Design notes on a minibinder for an anti-anti-sigma regulatory factor

The target is an anti-anti-sigma regulatory factor from Actinocorallia.

Target sequence: MSEQSAPQQRPTGAPAFRATTLRYGSHRLLMLAGTLDASAVAGLEAALLPLLQEEVRTPLIVDLEDAVDIADVVHPTLMEAARLAAERNVTMTFGCSSERLLQALRAMGALRFMSLWESTPDAVEAALTR

Starting binder, the first current lead: MSEAEKRKKKLYEYAKELTLLEREIYIEENRDKMSEESIEELAEAVLKDLEEQKRIIEEAKDDEVILLPNYIAEAIYNALQ

Structure prediction before any mutation:
């Protein structure tokens, strides 16, 4: 048994980043929740980027409706995901209904490369009707 | 309701919505080409998907990749053969 040590990374009140991937038929849904900050970058990279490099090039719908905050530090990861999606001809849409998150994404310039919709159902429909 | 239960409910609601939307889109696009028998087979496939989705999501662990069967796609594929 390892010696007891308390992690210095206990949440300080902000909900921790979580990612869940749902696969249904040809569609892939990635649900991102919690705080997308510096501590979430590795998890976001691990959850998002491999989906865009799979042999299957089916649409990827990213649900941001449970994200509480998105920090500038994740912008390179989001931009790389958009680059991979375009390079591999993978349709990628985002669902987000939070005005605060929309403003944060706009302020960091992410809306220039994100196909953003007002809800995840809208993002799904957009991906299916292209 | 716990956070895990809330996520599972949300996942089930999304899966159900995707299932019904795919059915609606397919029927709309192929309405003039479908027999009554094919429409009934599609309806049975939808129910089967919904039942399996509920079970699989309920049993899923946190942060798991959840793979759902798609009997609608199988029914469509078989009808086109």
């Amino acid at each position: 048994m390892s010696e007891q040590s308390a992690p210095q990374q206990r949440p300080t009140g902000a909900p921790a980043f979580r990612a869940t991937t749902l696969r249904y038929g040809s569609h892939r849904l990635l649900m991102l929740a919690g705080t997308l900050d510096a501590s979430a970058v590795a998890g976001l990279e691990a959850a998002l980027l491999p989906l865009l490099q799979e042999e299957v090039r089916t649409p990827l719908i990213v649900d941001l409706e449970d994200a509480v905050d998105i920090a500038d530090v994740v912008h390179p990861t989001l931009m790389e995901a958009a680059r991979l999606a375009a390079e591999r001809n993978v349709t990628m849409t985002f669902g987000c209904s939070s005005e605060r998150l929309l403003q944060a994404l706009r302020a960091m310039g992410a809306l220039r490369f994100m196909s953003l919709w007002e809800s995840t159902p809208d993002a799904v429909e957009a991906a299916l009707t292209r | 309701m716990s956070e895990a239960e809330k996520r599972k409910k949300k996942l089930y609601e999304y899966a159900k919505e995707l299932t019904l939307l795919e059915r609606e889109i397919y029927i709309e696009e192929n309405r003039d080409k479908m027999s009554e028998e094919s429409i009934e087979e599609l309806a049975e496939a939808v129910l089967k998907d919904l039942e399996e989705q509920k079970r699989i999501i309920e049993e899923a662990k946190d942060d798991e990749v959840i793979l759902l069967p798609n009997y609608i796609a199988e029914a469509i594929y078989n009808a086109l053969q």

The structures and effects described here are computed by a prediction model, not measured, and may not reflect real binding.

Step 1 makes the mutation L18M in the binder's helix 1. It is expected to hurt binding, so the starting design remains the current lead. L18 packs against the target's Y24; M18 reaches Y24, H27, V124 and L128. Elsewhere, the binder's E22 and D49 lose their hydrogen bonds to the target's H27 and Y24, and Y14 no longer packs on T120. The lost polar contacts may outweigh the added greasy ones.

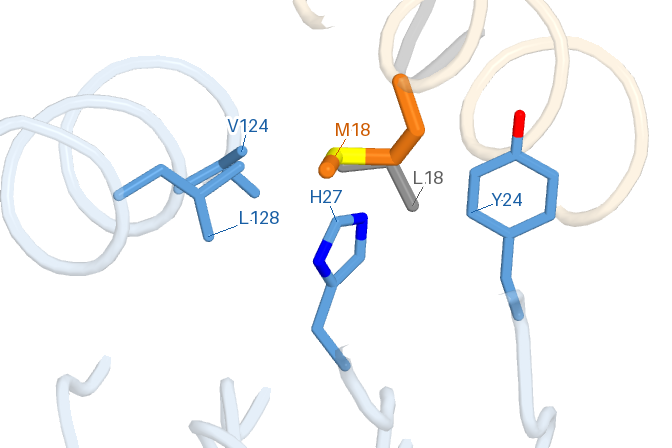
Close-up of L18M, with the old side chain in gray, the new one in orange and target residues Y24, H27, V124 and L128 in blue. These views use one predicted model apiece and draw its polar contacts as dashes; only those that persist from model to model count as bonds in the text.

Step 2 combines K10F and E17N, both in helix 1. The pair is predicted to diminish binding strongly, and the lead is unchanged. In the lead, K10 forms salt bridges with the target's D63 and D66 and also packs on M31 and D66, while E17 has no steady contact. The model finds no placement it trusts for the double variant. Phenylalanine cannot replace lysine's positive charge beside two acids, a plausible cause, though the pair does not separate the two effects.

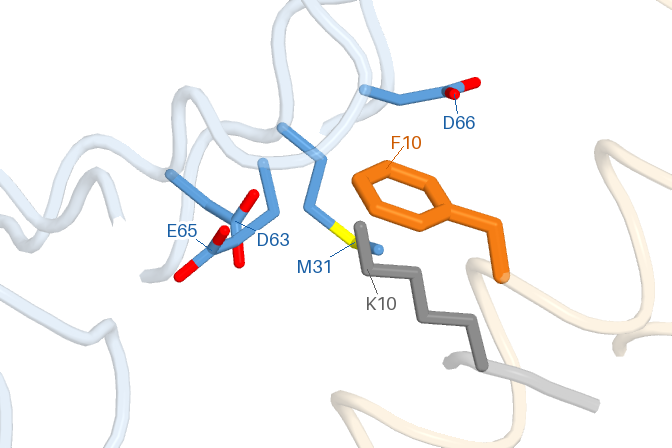
Close-up of K10F with target residues M31, D63, E65 and D66.

Step 3 makes the mutation L68F in strand 1. It ranks far lower than the current lead, which stays in place. L68 sits against the target's L22 and Y24, and its backbone hydrogen-bonds with the backbone of R23. With F68 the model no longer gives a dependable pose. The longer, aromatic side chain may not fit where leucine does.

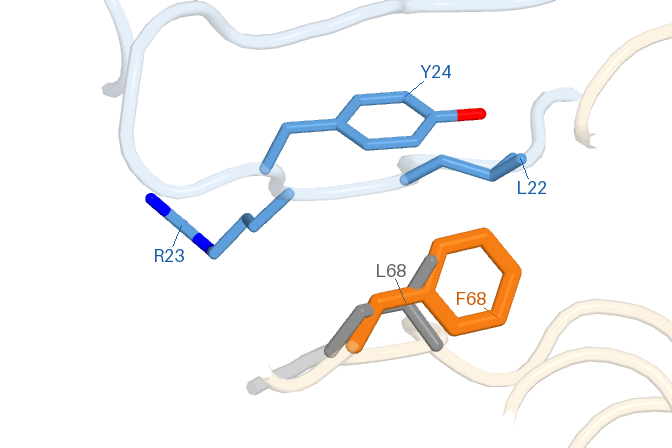
Close-up of L68F with target residues L22, R23 and Y24.

Step 4 combines D63L and N70W, both in loops of the binder. The model sees essentially no change, and the lead is kept. D63 loses its salt bridge with the target's R18, although L63 gains a backbone-to-backbone hydrogen bond with T21. N70 had hydrogen-bonded to Y24 and packed on Y24 and G25; W70 has no steady contact. Meanwhile the binder's E64 picks up a salt bridge with the target's R23. These gains and losses may roughly cancel, but the pair hides what each mutation does alone.

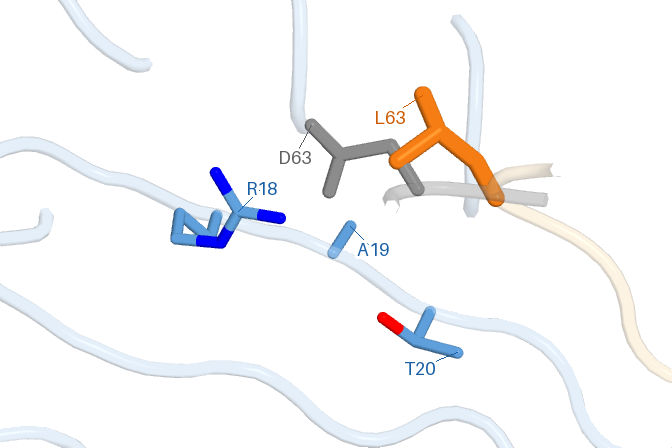
Close-up of D63L with target residues R18, A19 and T20.

Step 5 returns to strand 1 with L68M. This variant is much less likely to bind, by the model, and it is not carried forward. The position is the one between the target's L22 and Y24, with backbone pairing to R23, and again no reliable pose emerges. Methionine is greasy like leucine, so greasiness alone does not seem to be enough; like phenylalanine, it is longer than leucine, and that extra length may be the difficulty.

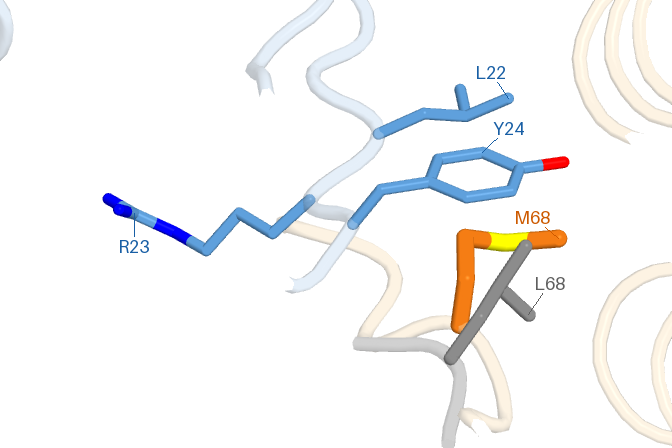
Close-up of L68M with target residues L22, R23 and Y24.

Step 6 makes the mutation E22T in helix 1. It is predicted to boost binding strongly and becomes the current lead. Both E22 and T22 hydrogen-bond to the target's H27, so that contact does not account for the gain. The binder's E17 and L21 now pack on V124, while K10 loses its salt bridge with the target's D63. Removing a negative charge at position 22 may help, but the contacts do not fully explain so large an effect.

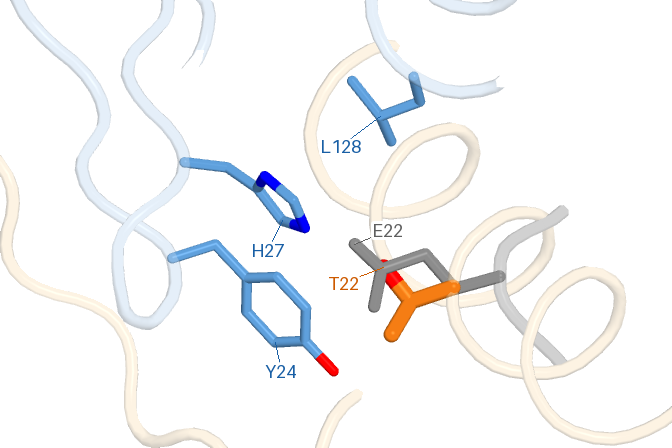
Close-up of E22T with target residues Y24, H27 and L128.

Step 7 makes the mutation A15M in helix 1. It is expected to hurt badly, and the E22T design remains the lead. A15 makes only a marginal contact with the target's L22. Once methionine is there, the model cannot place the binder with confidence. The likely reason is size: there may be no room at this position for a much larger side chain.

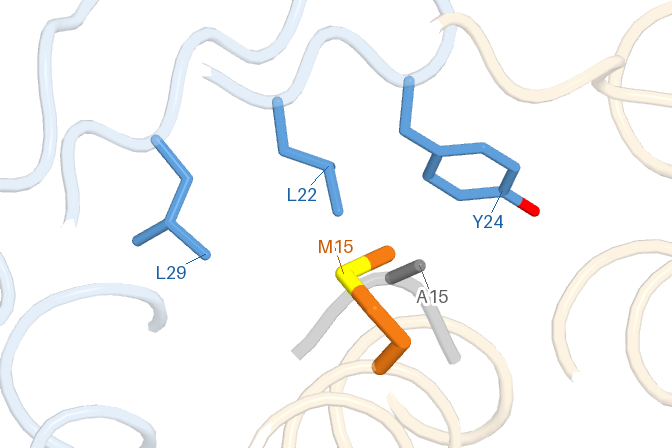
Close-up of A15M with target residues L22, Y24 and L29.

Step 8 makes the mutation R7Y near the start of helix 1. It ranks far lower, so the lead does not change. R7 packs on the target's M31 but lies close to R18, which carries the same charge. Y7 removes that clash of charges, packs on R18 and T20, and hydrogen-bonds to T20 and to the backbone of M31. Yet the binder's D62 loses its salt bridge with R18. That loss may contribute, but the contacts at position 7 itself look favorable and leave the large drop mostly unexplained.

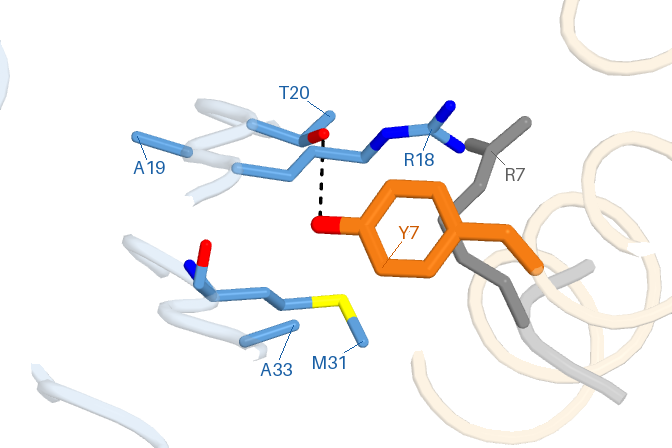
Close-up of R7Y with target residues R18, A19, T20, M31 and A33.

Step 9 makes the mutation Y14M in helix 1. It is predicted to diminish binding strongly, and the lead stands. Y14 packs on the target's L29, D63 and T120 and hydrogen-bonds to D63. M14 keeps the packing on L29 and T120 but loses both contacts with D63. Elsewhere, E17 leaves V124 and D62 gives up its salt bridge with R18, while K10 regains one with the target's D63. Methionine has no hydroxyl group to replace tyrosine's hydrogen bond, which probably accounts for part of the loss.

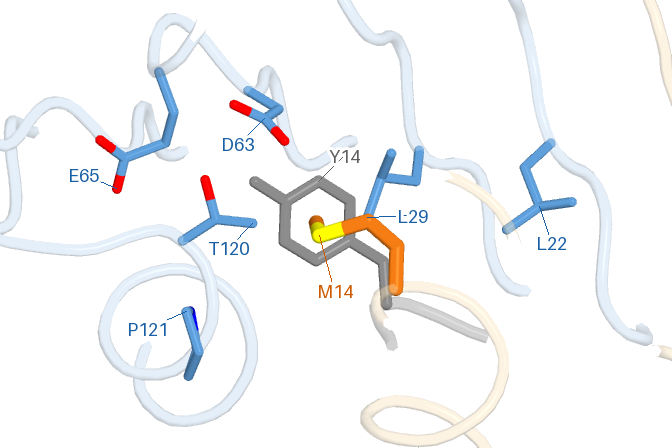
Close-up of Y14M with target residues L22, L29, D63, E65, T120 and P121.

Step 10 makes the mutation E17Q in helix 1. It is expected to help, and the variant is the new current lead. E17 packs on the target's P121 and V124. Q17 keeps that packing and adds a hydrogen bond to the backbone of P121. Y14 also gains packing on M31, and the binder's D63 hydrogen-bonds to the backbone of A19. An uncharged amide that can both pack and hydrogen-bond seems to suit this spot.

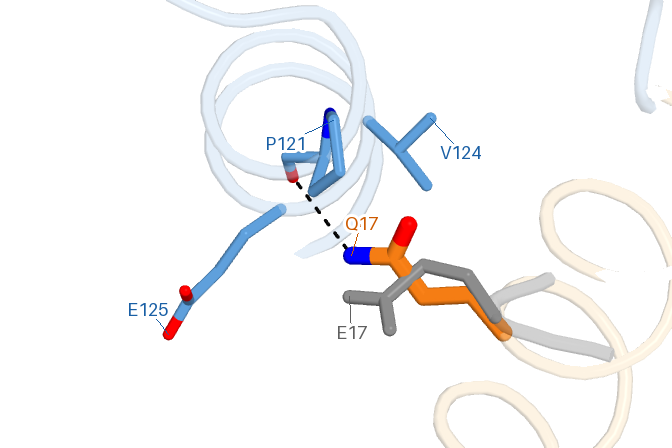
Close-up of E17Q with target residues P121, V124 and E125.

Step 11 combines Y14T and L21H in helix 1. The pair is less likely to bind, by the model, and the lead is retained. Y14 packs on the target's L29, M31, D63 and T120 and hydrogen-bonds to D63; T14 keeps only L29. L21 packs on E125 and L128, and H21 keeps only L128. Packing by L18 and I25 on L128 is lost too. Smaller or more polar side chains probably cover this greasy surface less well, though the two effects cannot be separated.

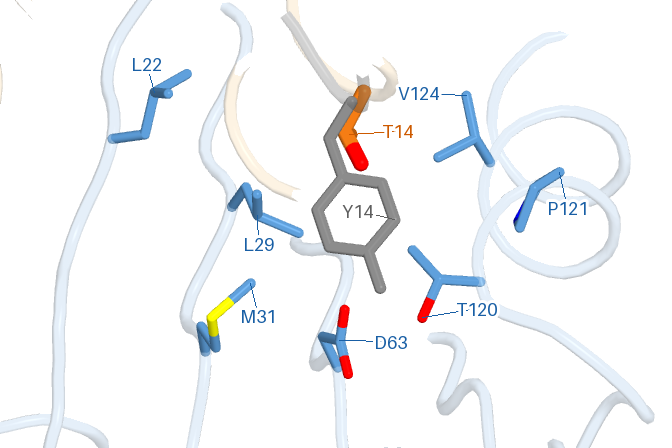
Close-up of Y14T with target residues L22, L29, M31, D63, T120, P121 and V124.

Step 12 tries L18M again, now in the E17Q design. It ranks about level with the lead and is not carried forward. L18 here packs on the target's Y24, H27, V124 and L128. M18 keeps Y24 and L128, adds L22, and gives up H27 and V124. I57 gains packing on L22 as R7 loses its packing on R18. One greasy side chain replaces another, which may be why little changes.

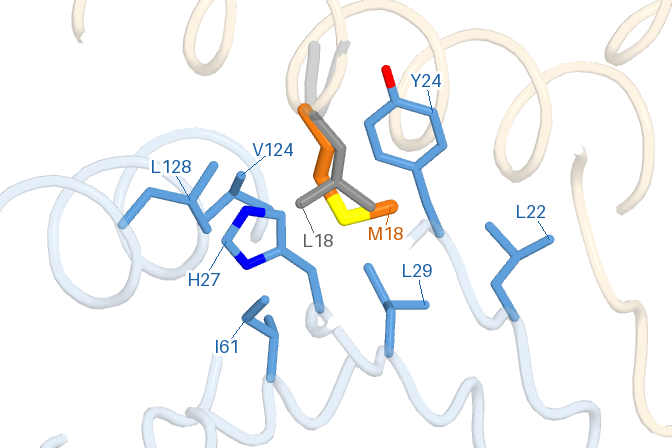
Close-up of L18M with target residues L22, Y24, H27, L29, I61, V124 and L128.

Step 13 combines T22L in helix 1 with I72L in helix 3. The pair ranks higher and becomes the current lead. T22 only grazes the target's Y24, H27 and L128, whereas L22 packs firmly on all three. Position 72 makes slight contact with Y24 before and after. T19 gains a hydrogen bond to Y24, while L18 loses its packing on Y24, H27 and L128. The better greasy packing at position 22 may drive the gain, but no variant tests it apart from I72L.

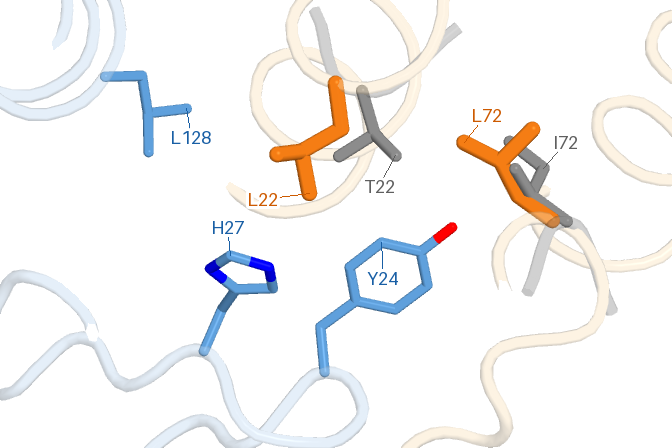
Close-up of T22L and I72L with target residues Y24, H27 and L128.

Step 14 places L18M in this newer lead. The predicted effect is again close to neutral, and the lead is kept. L18 now packs on the target's V124; M18 packs on L22, Y24 and L128 instead. I57 also gains packing on L22, and D62 on R18. The wider contact brings no clear predicted benefit, perhaps because the swap again exchanges one greasy contact for others.

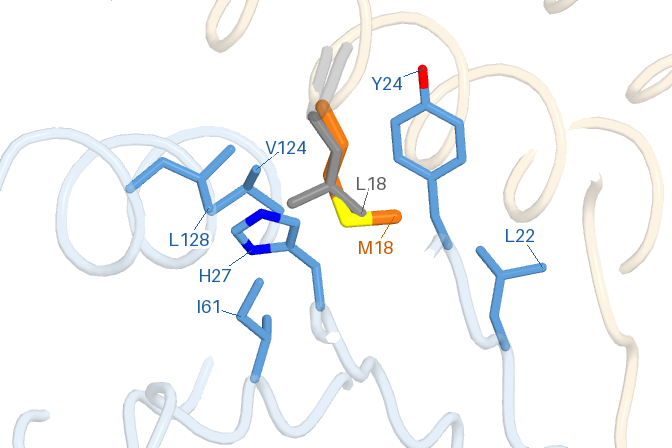
Close-up of L18M with target residues L22, Y24, H27, I61, V124 and L128.

Step 15 combines L11E in helix 1 with N70H in a loop. The pair is expected to hurt badly, leaving the lead as it was. L11 packs on the target's T20, L22 and M31, while N70 packs on Y24 and hydrogen-bonds to it. The model gives no trustworthy pose for the variant. Putting a charged glutamate against the greasy L22 and M31 is a likely problem, but N70H could also contribute.

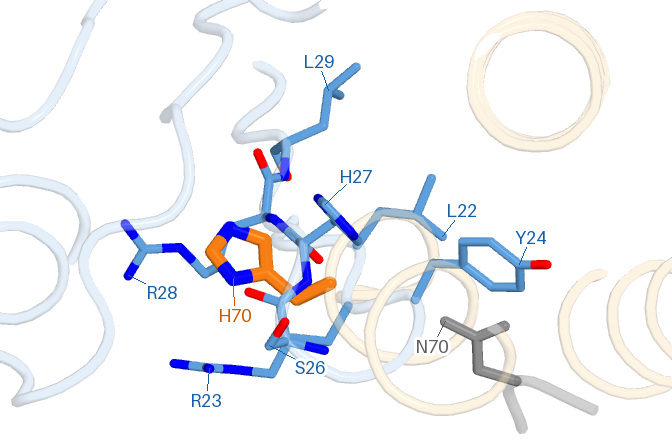
Close-up of N70H, laid onto the earlier design's pose, with target residues L22, R23, Y24, S26, H27, R28 and L29.

Step 16 makes the mutation I25N in helix 1. The model ranks it about equal to the lead, which is retained. I25 packs on the target's L128; N25 hydrogen-bonds to the backbone of L128 instead, and L18 gains packing on the same residue. A polar contact seems to make up for the lost greasy one.

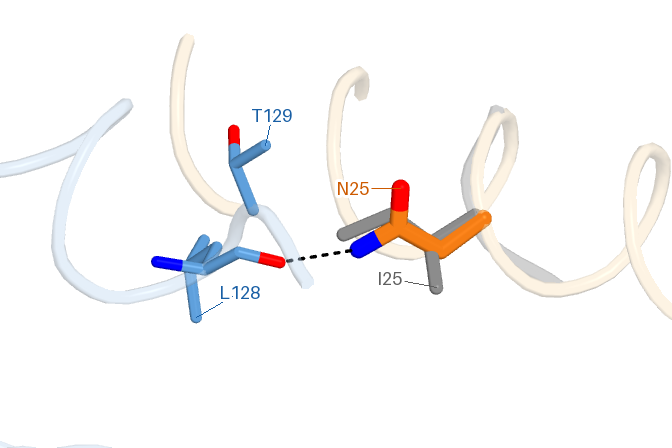
Close-up of I25N with target residues L128 and T129.

Step 17 makes the mutation T19I in helix 1. It is predicted to diminish binding, and the lead holds. T19 both packs on the target's Y24 and hydrogen-bonds to it. I19 still packs there, but its side chain cannot hydrogen-bond, which may explain the drop. L18 moves its packing from V124 to H27 and L128.

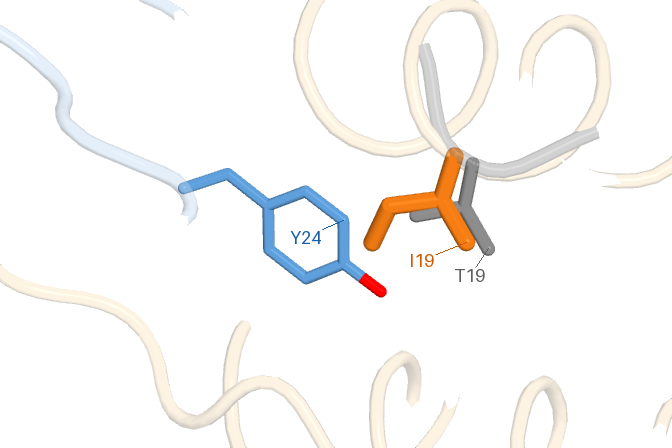
Close-up of T19I with target residue Y24.

Step 18 combines L18M and T19I. Together they rank far lower, and the lead is unchanged. In the lead, L18 packs on the target's V124 and T19 hydrogen-bonds to Y24; the model does not commit to a pose for the pair. The lost hydrogen bond may again matter, but the contacts do not show why the combination fares so much worse than either mutation alone.

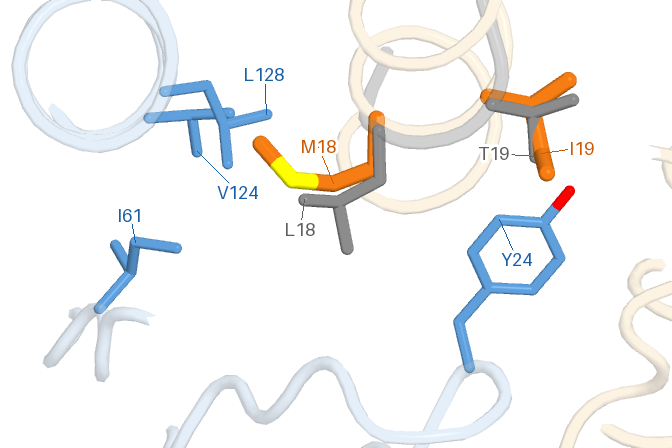
Close-up of L18M and T19I, laid onto the earlier design's pose, with target residues Y24, I61, V124 and L128.

Step 19 makes the mutation E64P in the loop just before strand 1. It is much less likely to bind, by the model, and is not adopted. E64 barely meets the target's T20 and T21, so lost contact is a poor explanation. Proline is rigid and may disturb the neighboring strand, and the predicted pose is no longer dependable.

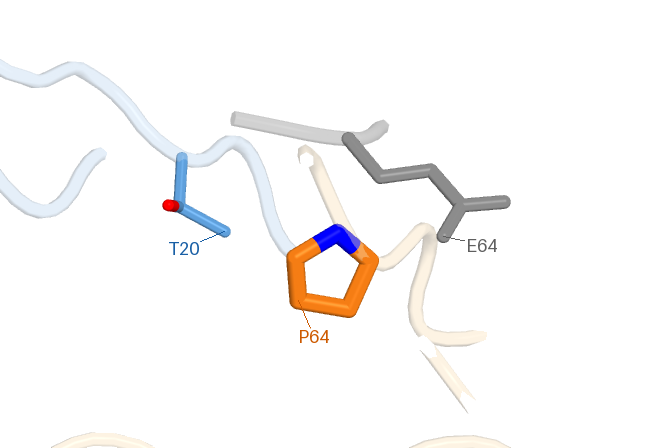
Close-up of E64P, laid onto the earlier design's pose, with target residue T20.

The best design is therefore the lead from step 13, which differs from the start by E17Q, E22L and I72L and is predicted to bind far better.

Final binder: MSEAEKRKKKLYEYAKQLTLLLREIYIEENRDKMSEESIEELAEAVLKDLEEQKRIIEEAKDDEVILLPNYLAEAIYNALQ

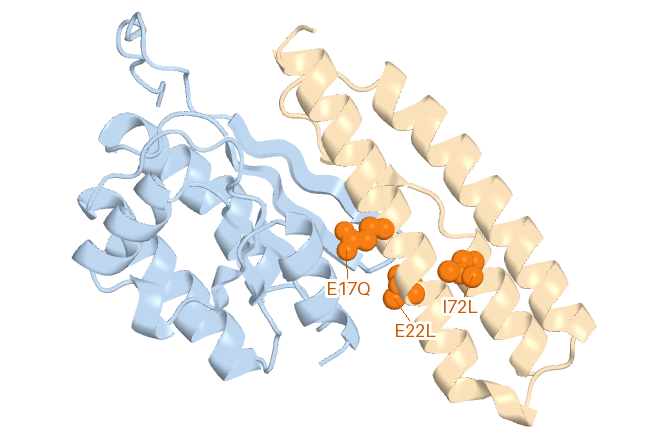
The whole final complex, with the target in pale blue, the binder in pale orange and the side chains that differ from the start as orange spheres.

Taken together, the predictions favor a binder that lays helix 1 and strand 1 across this target. At position 14 they favor tyrosine, which packs on the target's L29, M31, T120 and P121 while hydrogen-bonding to D63; methionine loses much, and threonine fares worse in a pair. Position 68 favors leucine over phenylalanine or methionine, and position 15 favors a small alanine. Position 17 suits glutamine, which packs on P121 and V124 and hydrogen-bonds to the backbone of P121. Position 22 does better without glutamate's charge: threonine helps alone, and leucine helps further alongside I72L. Position 19 needs a side chain that can hydrogen-bond to Y24.

Some positions look more tolerant. Leucine and methionine are nearly equal at 18 in the later leads, and isoleucine and asparagine at 25. The binder's D62 and D63 suit the positive R18, though D63L with N70W is about neutral. Arginine at 7 is favored over tyrosine for reasons the contacts leave unclear. A positive charge at 10 near the target's D63 and D66, and a greasy side chain at 11, look sensible, but both were tested only in pairs. What to avoid, by these predictions, is bulk at 15, proline at 64 and longer side chains at 68.